A tryptophan on a helix of NrdH-redoxin, a small redox protein from Actinomycetes, lies at the centre of the site that this 74-residue minibinder is modelled to cover.

Target sequence: MTRVTSWLSPWQGGRSLRLEEVLAMPESEREVVIYWRPGCGYCLQLRTSLGALGEQAQWINIWQDDAAAAFVRSVNDGNETVPTVVMDGIPHTNPDPDTVRERLEAVA

Starting binder sequence: SKEQRAKERLFREINSLFDQINEEFKKKGFPEEMVEMLKKTRKKFVEDFEGDLYSAEELQEAKDFLQEFLNSIQ

Predicted starting complex, target first:
């Protein structure tokens, strides 16, 4: 990370796992899966809106994961549209943050 | 110098991008926390630029990131 990108770090998102790591988890630990990318404003809006509750979701950076990018394209008519959130096995493209929050609160 | 002129151009361009991102945040009702974070980020950028802490390459990287961020919310 360059000096410039370190002060932009809050804008680049946060910690992320690879899809294969998430799929190795028990289903109870991956009930909400959020596909995102660095520099995506709506991804940051979602992360900011969820705050600490967002730690209950699994976040997958599609720019670091070809399989994750392929999945996102498969559910968005070929486009890498993010955020894409899988809740209860159903993908939701750019869902309202309140919808995701309600689902995460039901898990907790 | 050529590099100094590039830095000054990039500084102006980056500040324009901060203005445009702020306009989009307000227009589209983004959380106030993000508006405040943008303000703090811009303040740090300006202070560091005044301290001559960035190369032209680093400034170009910052511009490219902010442009992509703006594109993602327009």

That tryptophan is Trp11, and all three binder helices reach it. The target's Val4 and Trp7 lie to one side, and its Gly39 loop and the helix bearing Leu44, Gln45 and Thr48 lie to the other. All structures and effects on binding here are computational predictions, not measurements. Each round makes replacements in the parent sequence, the best design so far, and is compared with it.

## Round 1: Positions 34 and 65

What does M34H/F65Q do?

Prediction: Affinity is far lower. In the parent sequence, Met34 rests against the target's Leu44, Gln45 and Thr48, and Phe65 against its Leu8, Trp11, Gln12 and Gly39. The variant cannot be placed reliably, plausibly because both hydrophobic side chains become polar.

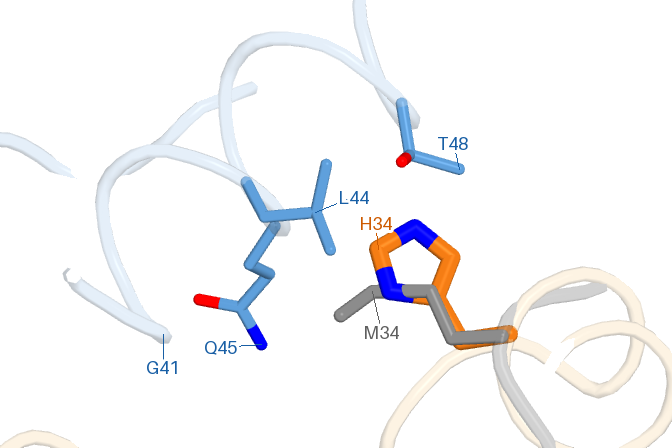
M34H is overlaid on the parent pose near target Leu44, Gln45 and Thr48, with the old side chain gray, the new one orange and target residues blue. Dashes in these pictures mark polar contacts in a single prediction; a bond that most other predictions lack is treated as absent in the text.

## Round 2: Positions 54 and 69

How does Y54N/F69R fare?

Prediction: Affinity falls steeply, and no dependable pose emerges. The binder's loop residue Tyr54 normally touches target Val4 and hydrogen-bonds to Trp7, while Phe69 meets target Trp11, Gly39, Gly41 and Leu44. Arginine's charge may suit that uncharged patch poorly, though the replacements are not separated.

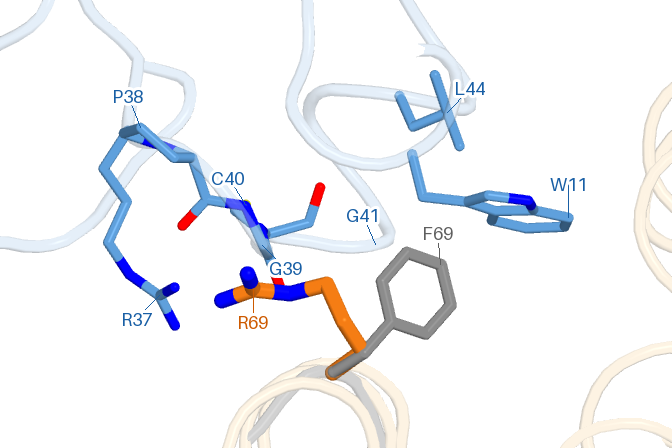
F69R is overlaid on the parent pose beside target Trp11, Gly39 and Leu44.

## Round 3: Positions 37 and 65

What follows from M37G/F65Y?

Prediction: Much lower affinity. Both original residues touch target Trp11, and the variant has no trustworthy placement. Glycine removes a side chain and may loosen helix 2, while tyrosine adds a hydroxyl that may be hard to bury. Either could be responsible.

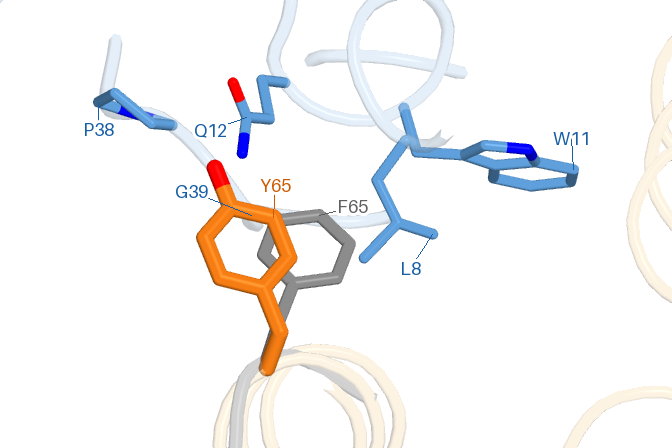
F65Y is overlaid on the parent pose near target Leu8, Trp11 and Gln12.

## Round 4: Positions 65 and 69

What happens when helix 3 takes F65T/F69I?

Prediction: Affinity drops sharply. Two rings that meet target Trp11 and Gly39 give way to smaller, branched side chains, which probably cannot fill the same space. The pose is too uncertain to assign new contacts.

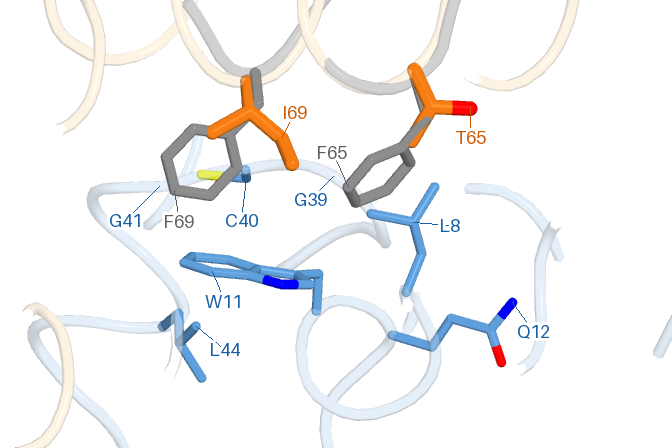
F65T/F69I is shown with target Leu8, Trp11, Gly39 and Leu44.

## Round 5: Position 69

What does F69L do on its own?

Prediction: Affinity is lower. Leu69 still touches target Trp11 but no longer reaches Gly39, Gly41 or Leu44. Binder Thr41 also stops packing against Trp11, although Met37 picks up target Pro10. Hydrophobicity alone seems insufficient without the reach of the phenyl ring.

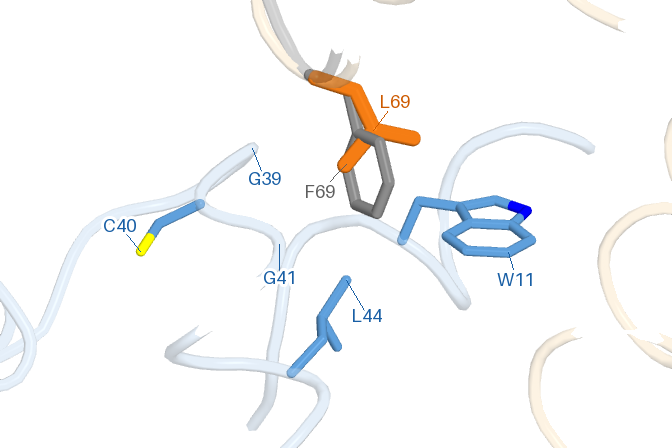
F69L is shown among target Trp11, Gly39, Gly41 and Leu44.

## Round 6: Position 33

Does the charge reversal E33K matter?

Prediction: Affinity is about the same, and the parent sequence stays. On helix 2, lysine leans on target Thr48 as glutamate does, and binder Met37 gains target Pro10. The neutral threonine appears indifferent to its neighbour's charge.

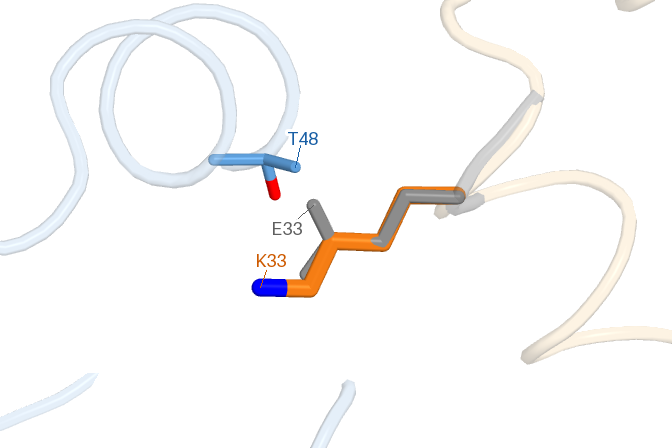
E33K is shown beside target Thr48.

## Round 7: Positions 30 and 69

How does F30M/F69W compare?

Prediction: Affinity is far lower, with no reliable pose. The binder gives up the Phe30 ring, which lies in a loop against target Tyr42 and Gln45, and tryptophan may be too bulky beside the target's Gly39 and Gly41. Their separate effects are unknown.

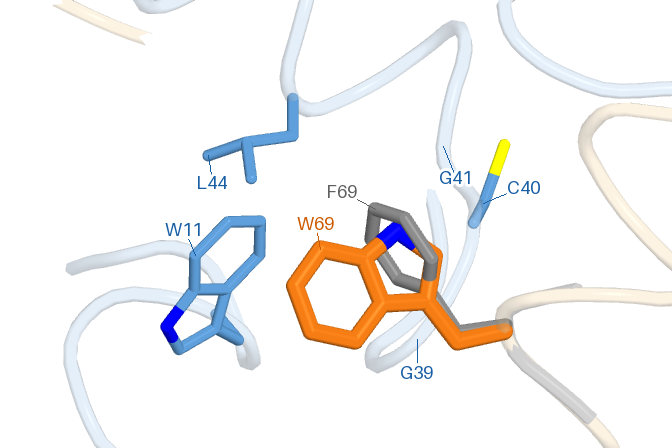
F69W is overlaid on the parent pose near target Trp11, Gly39 and Gly41.

## Round 8: Positions 31 and 54

What comes of the loop replacements P31L/Y54S?

Prediction: Affinity is higher, and both enter the parent sequence. Pro31 touches target Gln45 and Thr48, whereas Leu31 touches Gln45 and Ser49 and hydrogen-bonds to Gln45 through its own backbone. Leucine has the backbone NH that proline lacks, which may explain the bond.

Ser54 only grazes target Thr5 and Trp7, giving up the tyrosine's packing and hydrogen bond. Elsewhere, binder Met37 reaches target Leu44, and binder Asp48 reaches Trp7. This round alone cannot divide the credit.

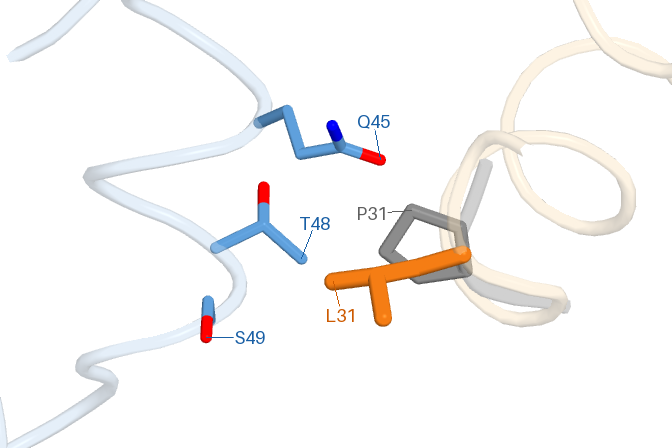
P31L is shown with target Gln45, Thr48 and Ser49.

## Round 9: Position 44

What is the effect of K44E on helix 2?

Prediction: Affinity is essentially unchanged, and the replacement is not kept. Lysine and glutamate both just brush target Trp7, so the charge here probably has little to act on.

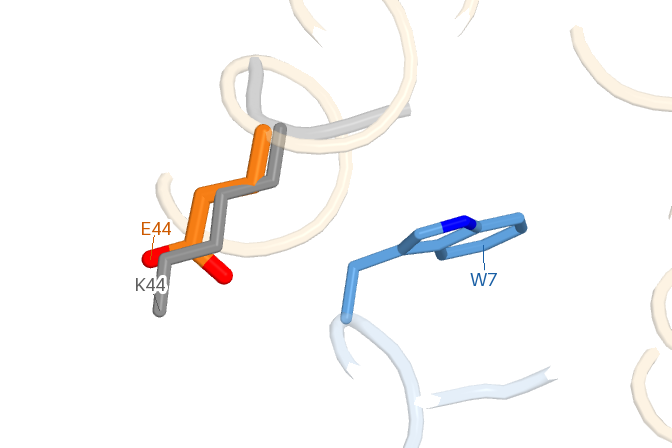
K44E is shown near target Trp7.

## Round 10: Position 34

What does M34I change?

Prediction: Affinity rises, and Ile34 joins the parent sequence. It retains methionine's contacts with target Leu44, Gln45 and Thr48 and adds Trp11. The binder's Phe30, Leu31 and Met37 also gain target Gly41, Thr48 and Pro10, respectively. The compact, branched side chain seems to seat this region more snugly.

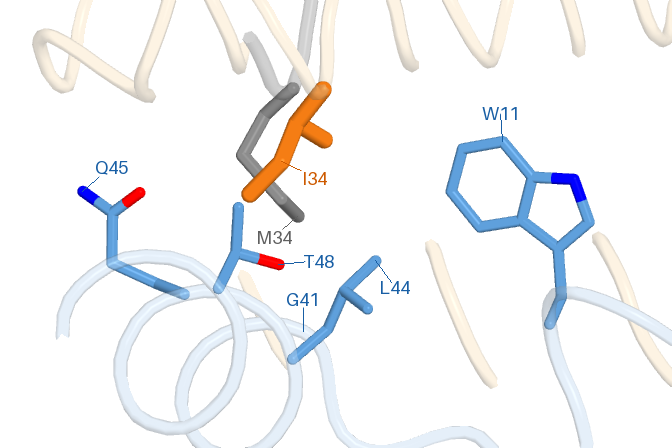
M34I is shown among target Trp11, Leu44, Gln45 and Thr48.

## Round 11: Position 31

What if L31P restores the starting residue?

Prediction: Affinity is much lower. Proline still touches target Gln45 but loses the backbone hydrogen bond and the packing against Thr48 and Ser49. This suggests that Leu31 drives the gain in round 8, although the parent sequence now also has Ile34.

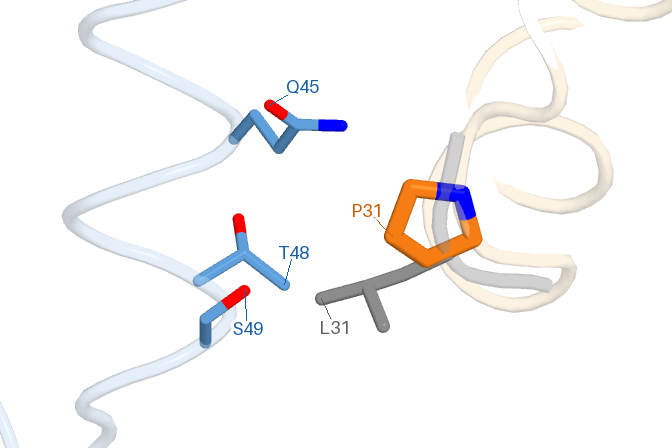
L31P is shown beside target Gln45, Thr48 and Ser49.

## Round 12: Positions 33 and 44

How do the charge reversals E33K/K44E behave together?

Prediction: Affinity holds roughly level, and neither is carried forward. Lys33 keeps the contact with target Thr48, and Glu44 remains at the fringe of target Trp7, just as each does alone.

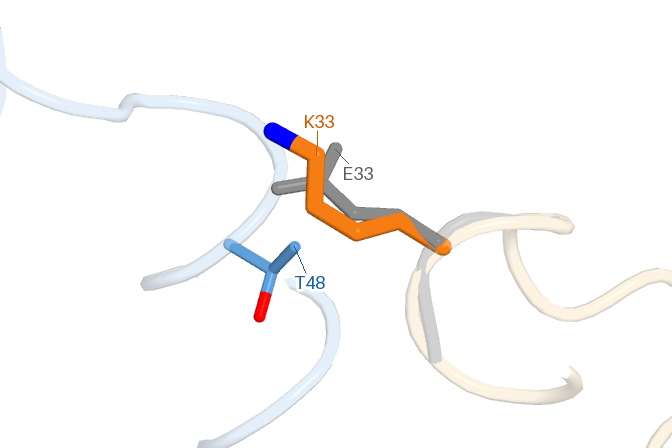
E33K is shown next to target Thr48.

## Round 13: Positions 31 and 34

Where does L31K/I34Y lead?

Prediction: To far lower affinity. Lys31 has no lasting hold on the target. Tyr34 hydrogen-bonds to the backbone of target Gln45 and still touches Thr48, but leaves Trp11 and Leu44. Binder Phe30 and Glu33 lose target Gly41 and Thr48, respectively. New hydrogen bonds, including one between the backbones of binder Phe69 and target Gly39, apparently cannot repay these losses.

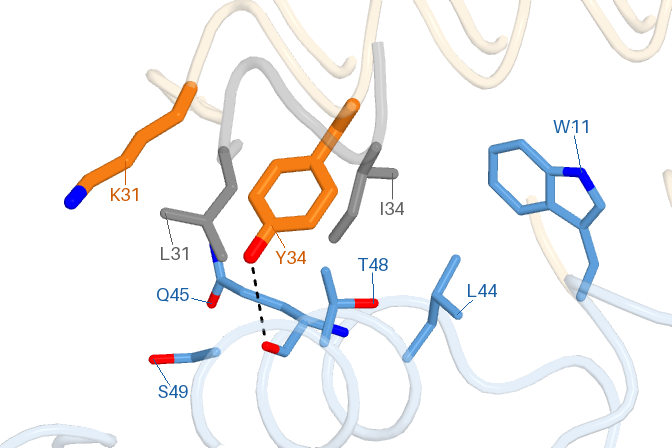
L31K/I34Y is shown with target Trp11, Leu44, Gln45 and Thr48.

## Round 14: Positions 34 and 65

How does I34M/F65S turn out?

Prediction: Affinity falls a long way. Met34 loses target Trp11, and Ser65 merely skims Leu8 where phenylalanine spans Leu8, Trp11, Gln12 and Gly39. Binder Asp48 trades target Trp7 for Arg3, and Phe49 gains target Arg3 and Val4. Because the drop looks larger than the gain in round 10, losing the ring probably adds to the cost of undoing Ile34.

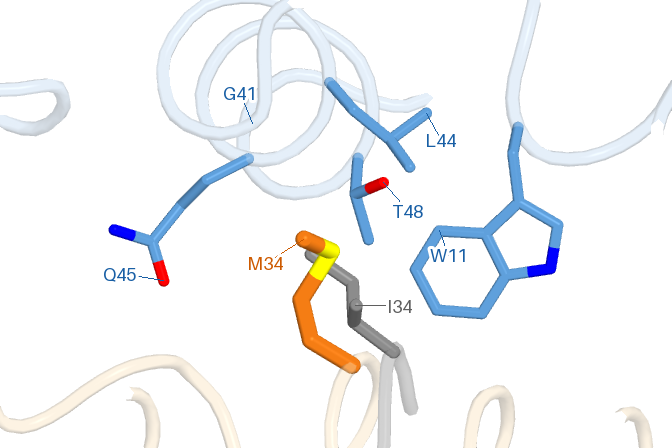
I34M is shown among target Trp11, Leu44, Gln45 and Thr48.

## Round 15: Position 31

What does L31T do in the loop?

Prediction: Affinity is far lower. Thr31 preserves the backbone hydrogen bond to target Gln45 but not the packing against Gln45, Thr48 and Ser49. Distant contacts shift too, with binder Leu66 leaving target Leu8 and binder Phe49 meeting target Arg3. The bond alone appears inadequate without leucine's longer hydrophobic side chain.

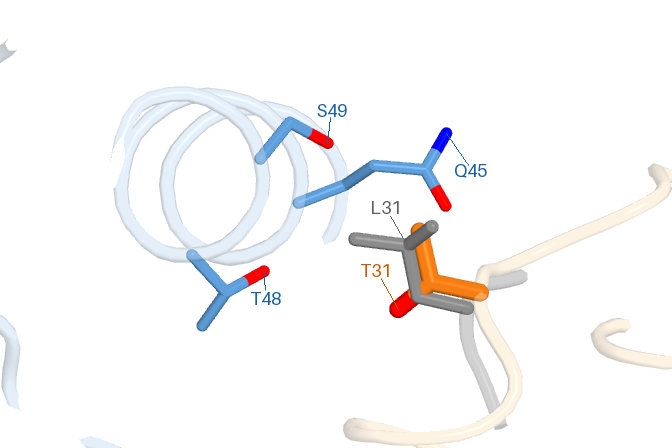
L31T is shown near target Gln45, Thr48 and Ser49.

## Round 16: Positions 34 and 69

What results from I34N/F69V?

Prediction: A large loss of affinity. Asn34 hydrogen-bonds to target Thr48 but abandons Trp11 and Leu44, while Val69 keeps Trp11 and Gly39 but misses Gly41 and Leu44. Binder Leu31 also loses its bond to target Gln45. Both replacements withdraw nonpolar cover from Leu44, a likely part of the cost.

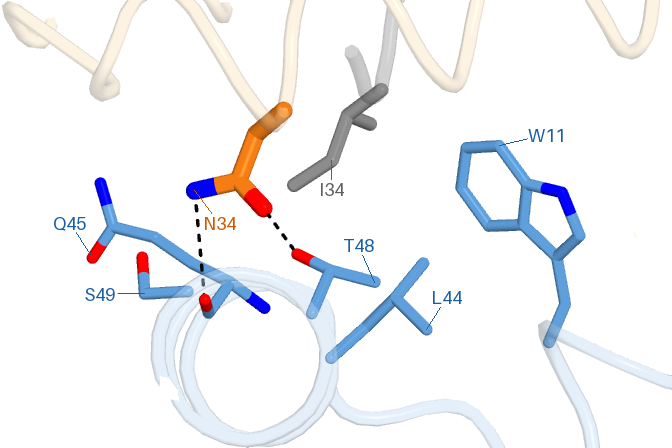
I34N is shown with target Trp11, Leu44, Gln45 and Thr48.

## Round 17: Positions 59 and 68

What does L59F/E68I on helix 3 bring?

Prediction: Affinity is higher, and both replacements are kept. Leu59 makes no consistent target contact, whereas Phe59 reaches the target's Val4 and Trp7. Ile68 gives up glutamate's salt bridge to target Arg37 and only lightly meets Arg37, Gly39 and Trp63.

Binder Asp48 gains target Thr2 and Arg3 and a hydrogen bond to the Val4 backbone, while binder Phe18 and Leu66 lose target Trp7 and Leu8, respectively. The new aromatic packing is a plausible cause of the gain, but neither replacement is tested alone.

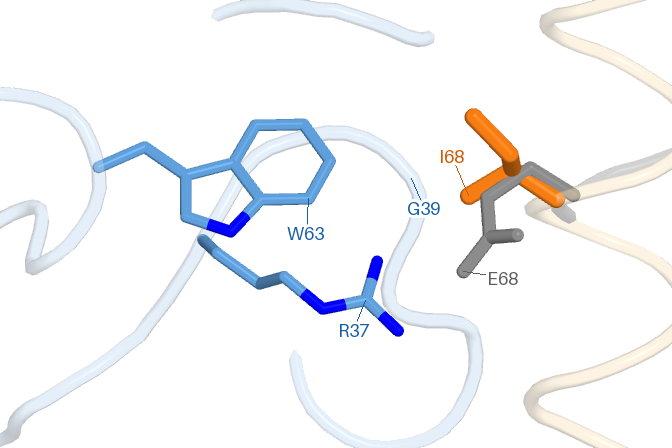
E68I is shown beside target Arg37, Gly39 and Trp63.

## What does this target want from a binder?

The best design carries P31L/M34I/Y54S/L59F/E68I. Its interface is modelled with confidence, and its predicted affinity is far higher than that of the starting binder.

Final binder sequence: SKEQRAKERLFREINSLFDQINEEFKKKGFLEEIVEMLKKTRKKFVEDFEGDLSSAEEFQEAKDFLQIFLNSIQ

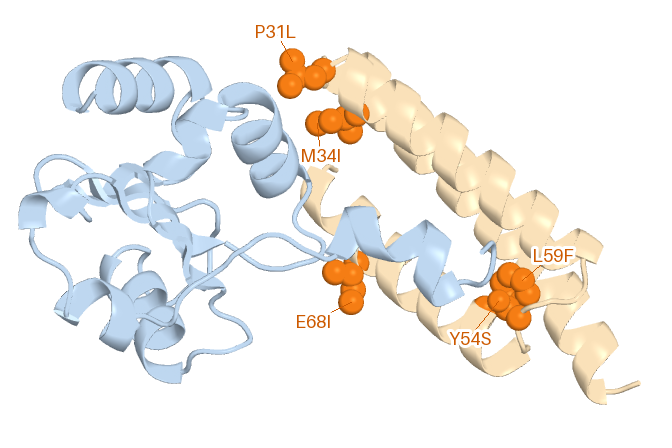
The whole final complex is shown with the target pale blue, the binder pale orange and the side chains that differ from the start as orange spheres.

The predictions favor a hydrophobic enclosure around target Trp11, built from the binder's Phe25, Ile34, Met37, Leu38, Phe65 and Phe69, with a hydrogen bond from Thr41. Isoleucine is preferred to methionine at 34, and phenylalanine to leucine at 69, apparently because each bridges Trp11 and Leu44. Phenylalanine also looks best at 65, though it is only ever replaced alongside another residue.

Along the target's Gln45 helix, they favor leucine at binder position 31, which combines a backbone hydrogen bond with side-chain packing. At target Val4 and Trp7, the best design offers Phe59 and hydrogen bonds from Asp48 and Ser54, whose individual contributions are unresolved.

Binder positions 33 and 44 accept either charge, and the salt bridge from 68 can be given up, at least alongside Phe59. The predictions argue against proline or polar side chains at 31, polar ones at 34, and shrinking or enlarging the rings at 65 and 69, although much of that evidence comes from paired replacements. Where a new hydrogen bond comes at the expense of packing against Trp11 and Leu44, predicted affinity is lower.